A binder for this site has to grip a surface of mixed chemistry, where exposed tyrosine rings sit among charged side chains, small polar groups and loop backbone. The rings offer nonpolar area to cover, but any polar group covered along with them gives up its water and needs a partner in return. The target is a replication factor A C-terminal domain-containing protein from Triticinae, and the sequence may represent just one domain of it.

Target sequence: MLYNRKTLREITEIAYESEKQEKFYTAEATIKSIDTSDEWYYIGCGKCNKKLQKEGNHFYCPKCEKEPEKTCPRYKLKLEICDHTATTTCTMFETEAKKLIKQSARFLIDRDDCDIHEQAEKFQKICGQRLIFQFRLNDYNFKYGYQDYTVHRIFFMDSEEDSSVQHVNVEQNTTKGTKKSRTRNTCHVVH

The starting design is a minibinder of 92 residues: NNSEELVKPYTKEEYQKTKEEMKKEVDEVKELMYEKLGPNGKKTPKMQKIIKDVKEYQDALENKPLSMKEKRITLNKIFRALDLLRQMLADQ

Backbone model:
């Protein structure tokens, strides 16, 4: 069930009001771009997924409080998104980004050529997609004024359905028989 | 608590650069207001409140003993207010 349906402008106005506790808001929006000026991934602890700190030639996990036994690259996608009321930015992490890109960060980085053009093509393909985003807003936004919303979950709007109707109760796929999943094999980029 | 990890203090150089960016954005929004509302255009009470908030935040940056962390928070709030003004002006 999708609670707190808002426009992006309404979410901006809500964030401007600084006395909210952590809350989830849902918006229908289109991906305009992916910001690759910063790294689109980080190196996480293989055990707890927390961003690792680099100390000389070694990593340190601030959550586990030790050198990690394994590392794992994880998505940190910065998206510019819009609806008819506003344009805003959000950050999407590994679990949801993998649904969108259809490949893990590890898979994309482990390619031996690290082809920048191939990465750009994959990111370009998701531009233009319209999704339902569920954002988590907290003190990062309300108290400290950051306008980058954390994506908690995405829902695809693609009408192509072959998915099992009974499993839609976990995701916000409202109509069982129609399989409101938009997870088609290809994402159409507006281009 | 994780909130302190979310707000890093500015370096002196980051602060000066971001403060200059803020001043440019304030001027751009002022120009946009004149373009959209005209010389006799009326600002809504909501716009007036946001404009007042920006002025108060700018005053705090200049006249209050803020830490570098507090300066980052204050500049974040200014940019948020300016973005909201831009959105409201786009409706014009």

Every structure and outcome here comes from computation, with no experiment behind it.

In the starting model, the binder's third helix runs across a target helix bearing Arg9, Thr12, Glu13, Ala15 and Tyr16, and reaches a second patch extending from target Asn141 to Gln147. The binder's second helix also meets target Glu13 and Tyr16, while its N-terminal loop lies against target Tyr140, Tyr144 and Tyr146. Each trial makes one mutation in the current lead, initially the starting design, and is compared with that lead.

The first trial changes binder alanine 81 to tryptophan, at a spot on the third helix where the methyl group rests against target Tyr16. The mutation is predicted to be harmful. Tryptophan still meets Tyr16 but finds no additional partner. Since binder Ile50, Arg80 and Leu84 already gather around that tyrosine, there is probably too little room for an indole.

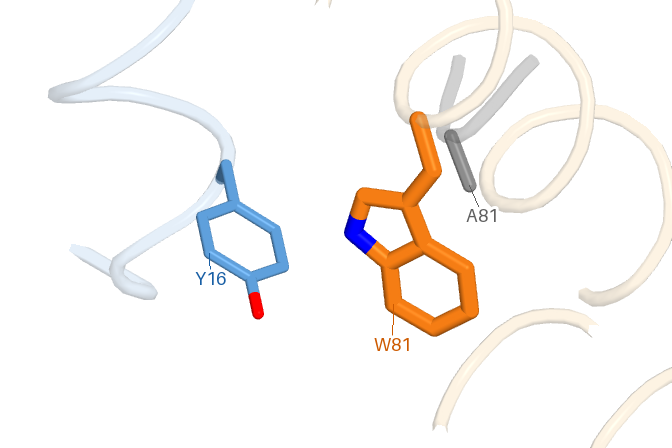
Alanine 81 to tryptophan beside target Tyr16, with the old side chain in gray, the new one in orange and target residues in blue. Each close-up shows one of several predicted models, with close polar atoms joined by dashes; a bond that most other predictions lack is treated as absent in the text.

In the N-terminal loop, trial 2 takes leucine 6 to valine. The leucine lies against target Tyr140 and makes a backbone hydrogen bond with target Tyr146. In the prediction, this proves harmless. Valine has no lasting contact with the target, and binder Gln87 also loses touch with target Thr12, so these interactions seem to contribute little. The mutation brings no gain and is not kept.

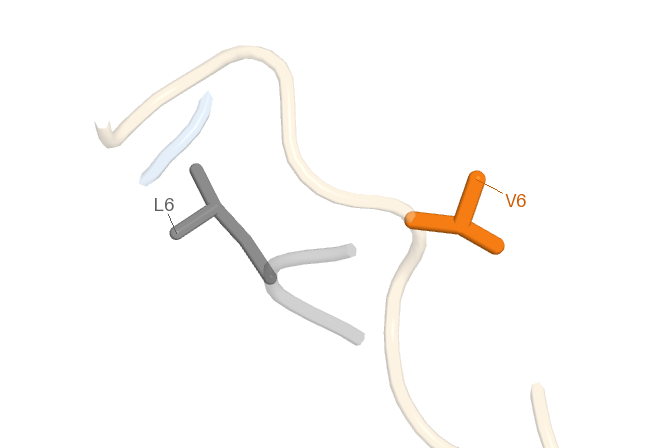
Leucine 6 to valine, with the old binder laid onto the new pose and no target residue near enough to draw.

Trial 3 turns arginine 72 to tyrosine on the third helix, where the arginine only grazes target Tyr146. The variant comes out behind in the prediction. The new ring makes no steady contact with the target, and the contact between binder Gln87 and target Thr12 disappears. That same loss was tolerated in trial 2, so the contacts leave this result largely unexplained.

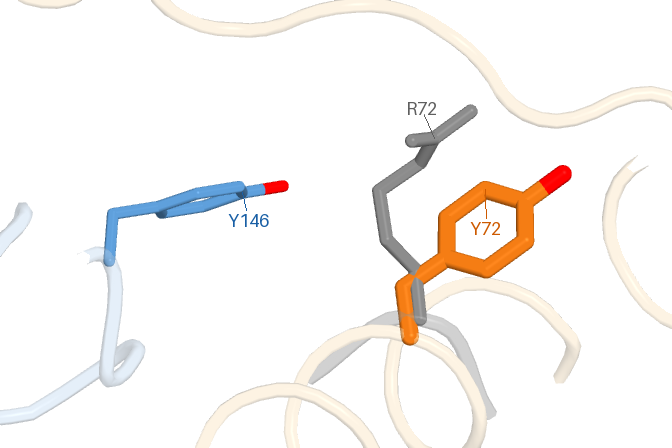
Arginine 72 to tyrosine, shown with target Tyr146.

Its neighbor in the binder, Ile73, presses against the ring of target Tyr144, and trial 4 mutates isoleucine 73 to glutamate. The prediction marks this as harmful. Glutamate still lies against Tyr144, but a contact can persist while its chemistry deteriorates. A branched hydrocarbon suits an aromatic surface, whereas a carboxylate there probably sheds water without gaining a compensating partner.

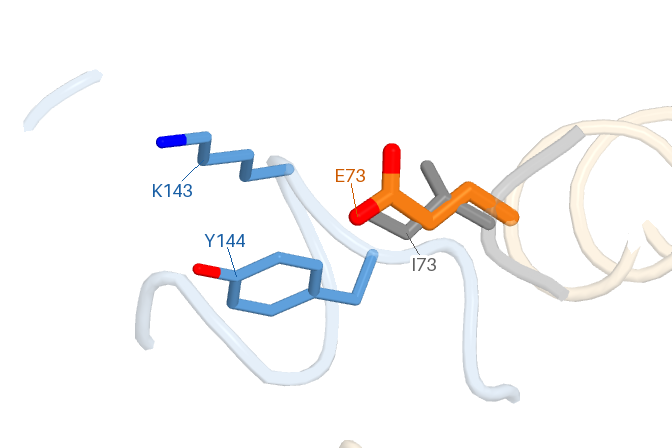
Isoleucine 73 to glutamate, with target Lys143 and Tyr144.

Trial 5 changes arginine 80 to tyrosine. From the third helix, this arginine hydrogen bonds to the backbone of target Ala15 and Asn141 and nestles against Ala15, Tyr16 and Gln147, linking both target patches. The tyrosine variant falls behind in the prediction. It has plenty of contacts, hydrogen bonding to the backbone of target Thr12 and to Tyr149 while touching Thr12, Ala15, Tyr16, Gly145 and Gln147. However, both original hydrogen bonds are gone, the binder moves, and its Gln87 comes away from target Thr12 and Ala86. A guanidinium group can donate to several backbone carbonyls at once, an arrangement that a single hydroxyl on a rigid ring probably cannot replace.

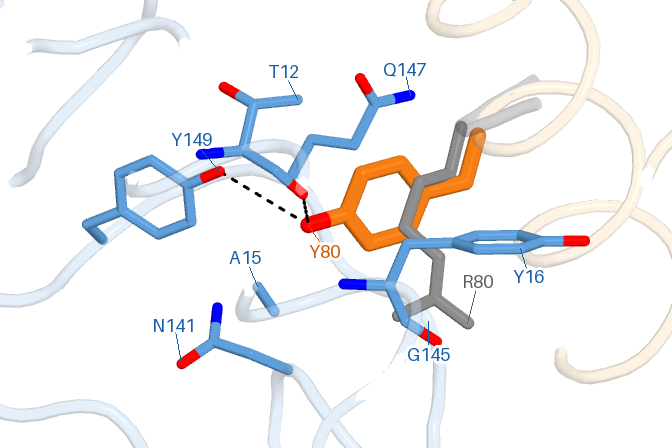
Arginine 80 to tyrosine among target Thr12, Ala15, Tyr16, Asn141, Gly145, Gln147 and Tyr149.

On the second helix, trial 6 converts aspartate 53 to proline. The aspartate forms a hydrogen bond with target Tyr16. This mutation is predicted to be harmful. Proline merely brushes the tyrosine, and elsewhere binder Arg80 picks up target Gly145 while binder Gln87 loses target Thr12. The missing hydrogen bond is one possible cause, but proline also lacks the amide hydrogen that a helix needs and may distort the backbone.

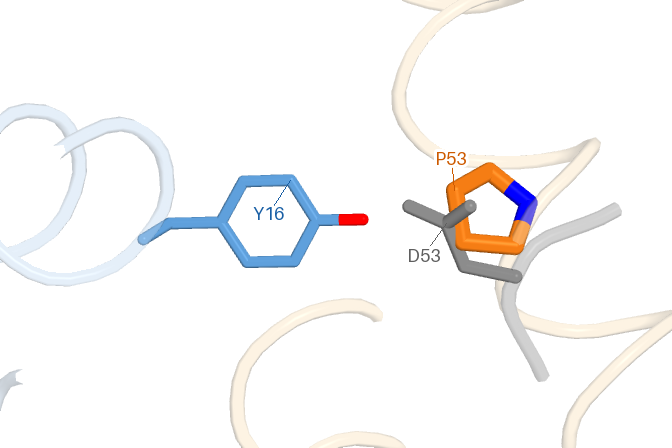
Aspartate 53 to proline next to target Tyr16.

Trial 7 changes glutamine 87 to glutamate, toward the end of the third helix, where the glutamine lies against target Thr12 and Ala86. The predicted effect is neutral. The binder shifts, and glutamate touches target Arg9 and Ala86. Although opposite charges are now close, no salt bridge to the new side chain appears, which may be why nothing is gained.

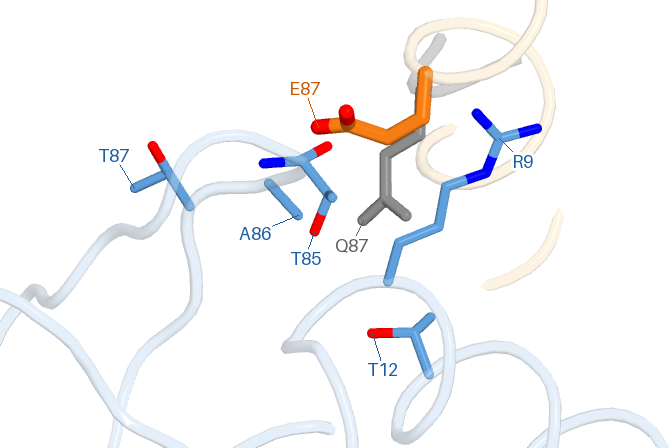
Glutamine 87 to glutamate, with target Arg9, Thr12, Thr85, Ala86 and Thr87.

The opposite charge comes in trial 8, glutamine 87 to arginine, again replacing the side chain that touches target Thr12 and Ala86. This variant finishes about level with the current lead in the prediction. Arginine keeps the Ala86 contact and hydrogen bonds to target Thr12 and the backbone of target Thr87. Such bonds at the edge of an interface may do little more than replace bonds to water. Neither charge is preferred here, and neither mutation is kept.

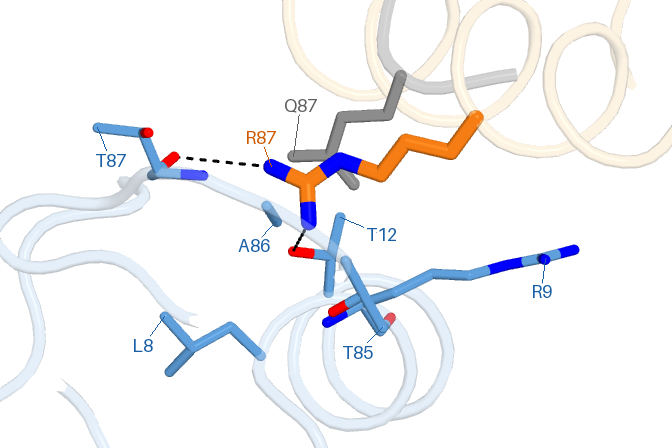
Glutamine 87 to arginine, with target Leu8, Arg9, Thr12, Thr85, Ala86 and Thr87.

Trial 9 takes aspartate 53 to glycine, removing the side chain that hydrogen bonds to target Tyr16. The mutation is predicted to be harmless. Glycine hardly reaches the tyrosine, the binder settles into a different position, and its Gln87 again leaves target Thr12. The hydrogen bond therefore looks dispensable, and the penalty for proline more likely arose from its effect on the helix. The starting design remains the current lead.

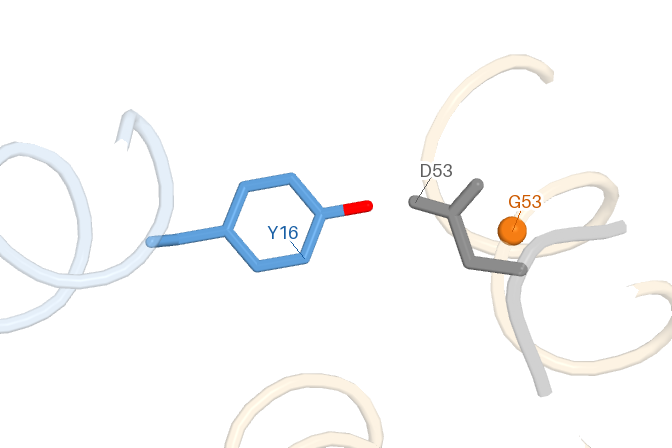
Aspartate 53 to glycine next to target Tyr16.

In trial 10 the mutation is aspartate 83 to threonine, on the third helix, where the aspartate makes only glancing contact with target Thr12 and Gln147. The variant comes out far ahead in the prediction. Threonine hydrogen bonds to Gln147, and one helical turn away binder Gln87 gains a hydrogen bond to target Thr12. The aspartate was probably a liability, a charge held near the target without a good partner. A compact, neutral side chain with a hydroxyl would remove that cost while pairing with the glutamine amide, though the trial cannot separate these two effects. The Thr83 design becomes the current lead.

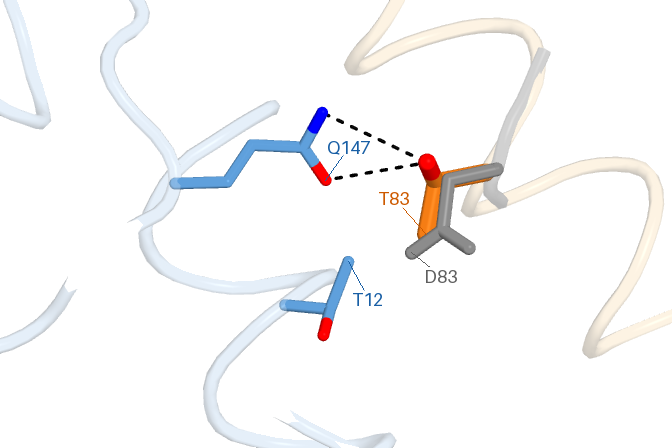
Aspartate 83 to threonine, with target Thr12 and Gln147.

With Thr83 in place, trial 11 changes glutamine 87 to tryptophan. In this lead, the glutamine touches target Arg9, Thr12 and Ala86 and hydrogen bonds to Thr12. The mutation is predicted to be helpful. Tryptophan covers the same three residues without the hydrogen bond. As the binder shifts, its Arg80 trades packing against target Ala15 for packing against Thr12, its Ser3 leaves target Tyr144, and its Lys46 loses the salt bridge to target Glu13. The broad indole likely covers the methyl groups of Thr12 and Ala86 and the long side chain of Arg9 well enough to outweigh those losses. That would fit the indifference to charge seen here earlier, although those trials lacked Thr83. The current lead now carries both Thr83 and Trp87.

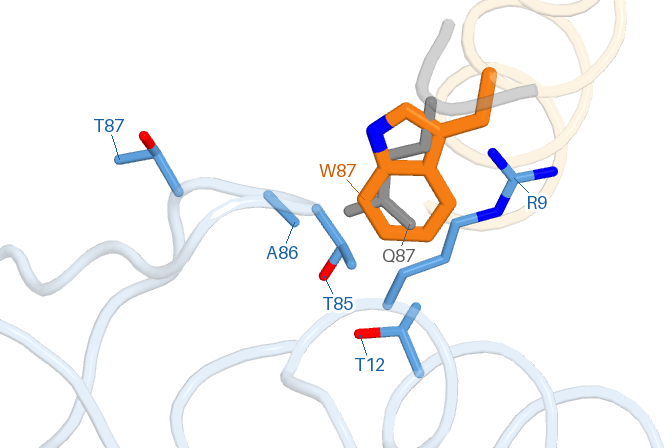
Glutamine 87 to tryptophan, with target Arg9, Thr12, Thr85, Ala86 and Thr87.

Trial 12 shortens glutamate 5 to aspartate in the N-terminal loop, where the glutamate has no regular partner on the target. The prediction is essentially unchanged. Aspartate just skims target Tyr140 and Tyr144, apparently too lightly to matter, and the current lead stays.

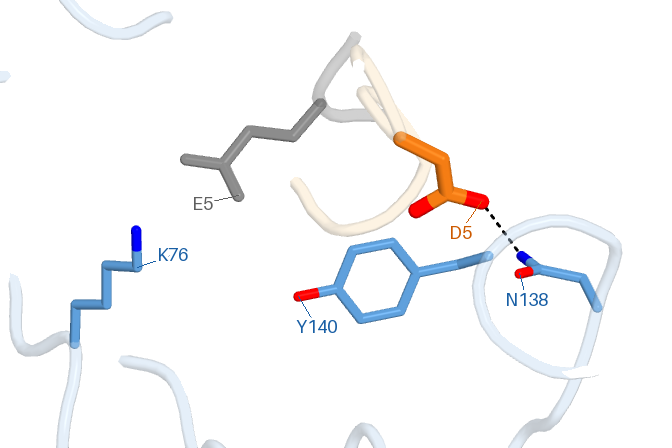
Glutamate 5 to aspartate, with target Lys76, Asn138 and Tyr140.

Nearer the start of the chain, trial 13 mutates asparagine 2 to phenylalanine, replacing another residue that makes no steady target contact. This is predicted to be harmless, with no benefit to carry forward. The ring only brushes target Lys50. An aromatic side chain presumably adds little unless it is held against a surface it can cover.

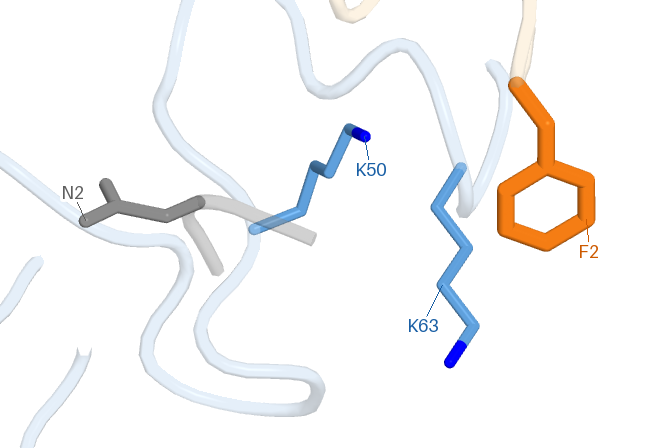
Asparagine 2 to phenylalanine, with the old binder laid onto the new pose and target Lys50 and Lys63 drawn.

Trial 14 changes glutamate 4 to aspartate, at a loop position that likewise has no lasting hold on the target. The variant comes out neither ahead nor behind in the prediction. Aspartate is equally unengaged, as one might expect when the same charge probably stays in solvent, and the mutation is not adopted.

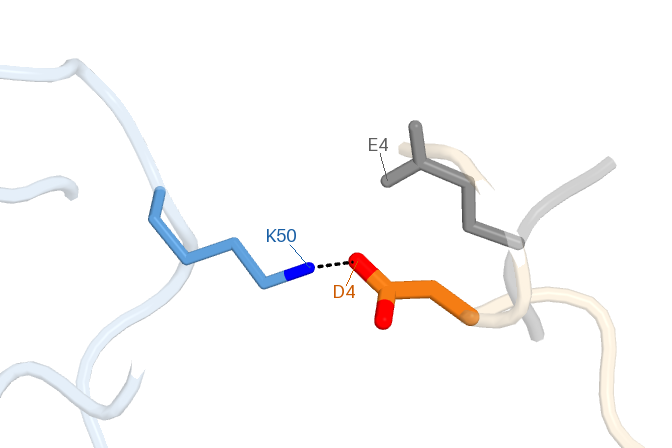
Glutamate 4 to aspartate, shown with target Lys50.

Trial 15 takes glutamate 5 to isoleucine, exchanging an acid without a steady target partner for a hydrocarbon. Once more the predicted effect is neutral. Isoleucine finds no partner either, which suggests that this position is too loosely placed for its chemistry to count.

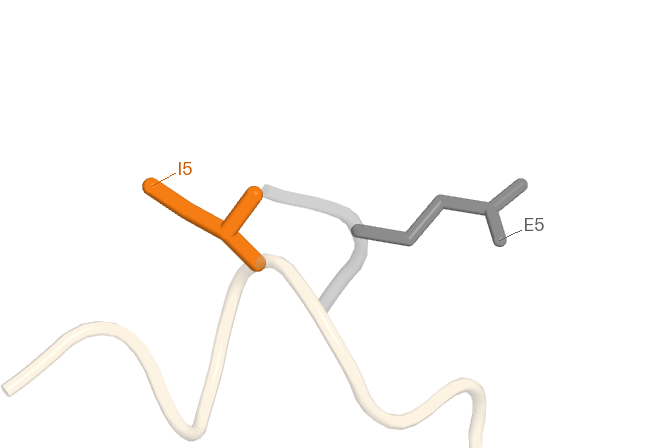
Glutamate 5 to isoleucine, with the old binder laid onto the new pose and no target residue close enough to show.

The best design overall is the one from trial 11, combining aspartate 83 to threonine with glutamine 87 to tryptophan. It comes out far ahead of the starting design in the prediction, and its interface is modelled with confidence.

Final sequence: NNSEELVKPYTKEEYQKTKEEMKKEVDEVKELMYEKLGPNGKKTPKMQKIIKDVKEYQDALENKPLSMKEKRITLNKIFRALTLLRWMLADQ

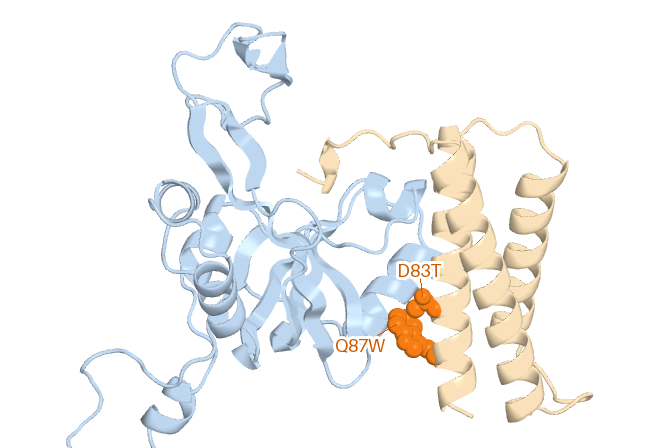
The whole final complex, with the target in pale blue, the binder in pale orange and the side chains that differ from the start as orange spheres.

What the predictions favor against this target is an interface carried mainly by the binder's third helix. Position 80 suits an arginine that reaches the backbone of target Ala15 and Asn141. Position 83 does much better with a small, neutral hydrogen-bonding partner for target Gln147 than with aspartate, and position 87 favors a broad aromatic face over target Arg9, Thr12 and Ala86. Position 73 is best kept hydrophobic against target Tyr144, and position 81 small beside target Tyr16.

Several supporting contacts in the final model were never tested by mutation. Binder Ile50 and Leu84 flank target Tyr16, binder Val7 meets target Tyr144, and binder Asn76 hydrogen bonds to the backbone of that same Tyr144. Binder Asp91 forms a salt bridge with target Arg9, and binder Lys46 now pairs with target Glu17.

The predictions argue against bulk at position 81, a carboxylate at 73 or 83, proline at 53, and tyrosine in place of either Arg72 or Arg80. They are indifferent to the substitutions tried in the N-terminal loop and give little reward for simply adding hydrogen bonds or contacts. The predicted gains come from matching side chain chemistry to the target surface where the third helix already lies close to it.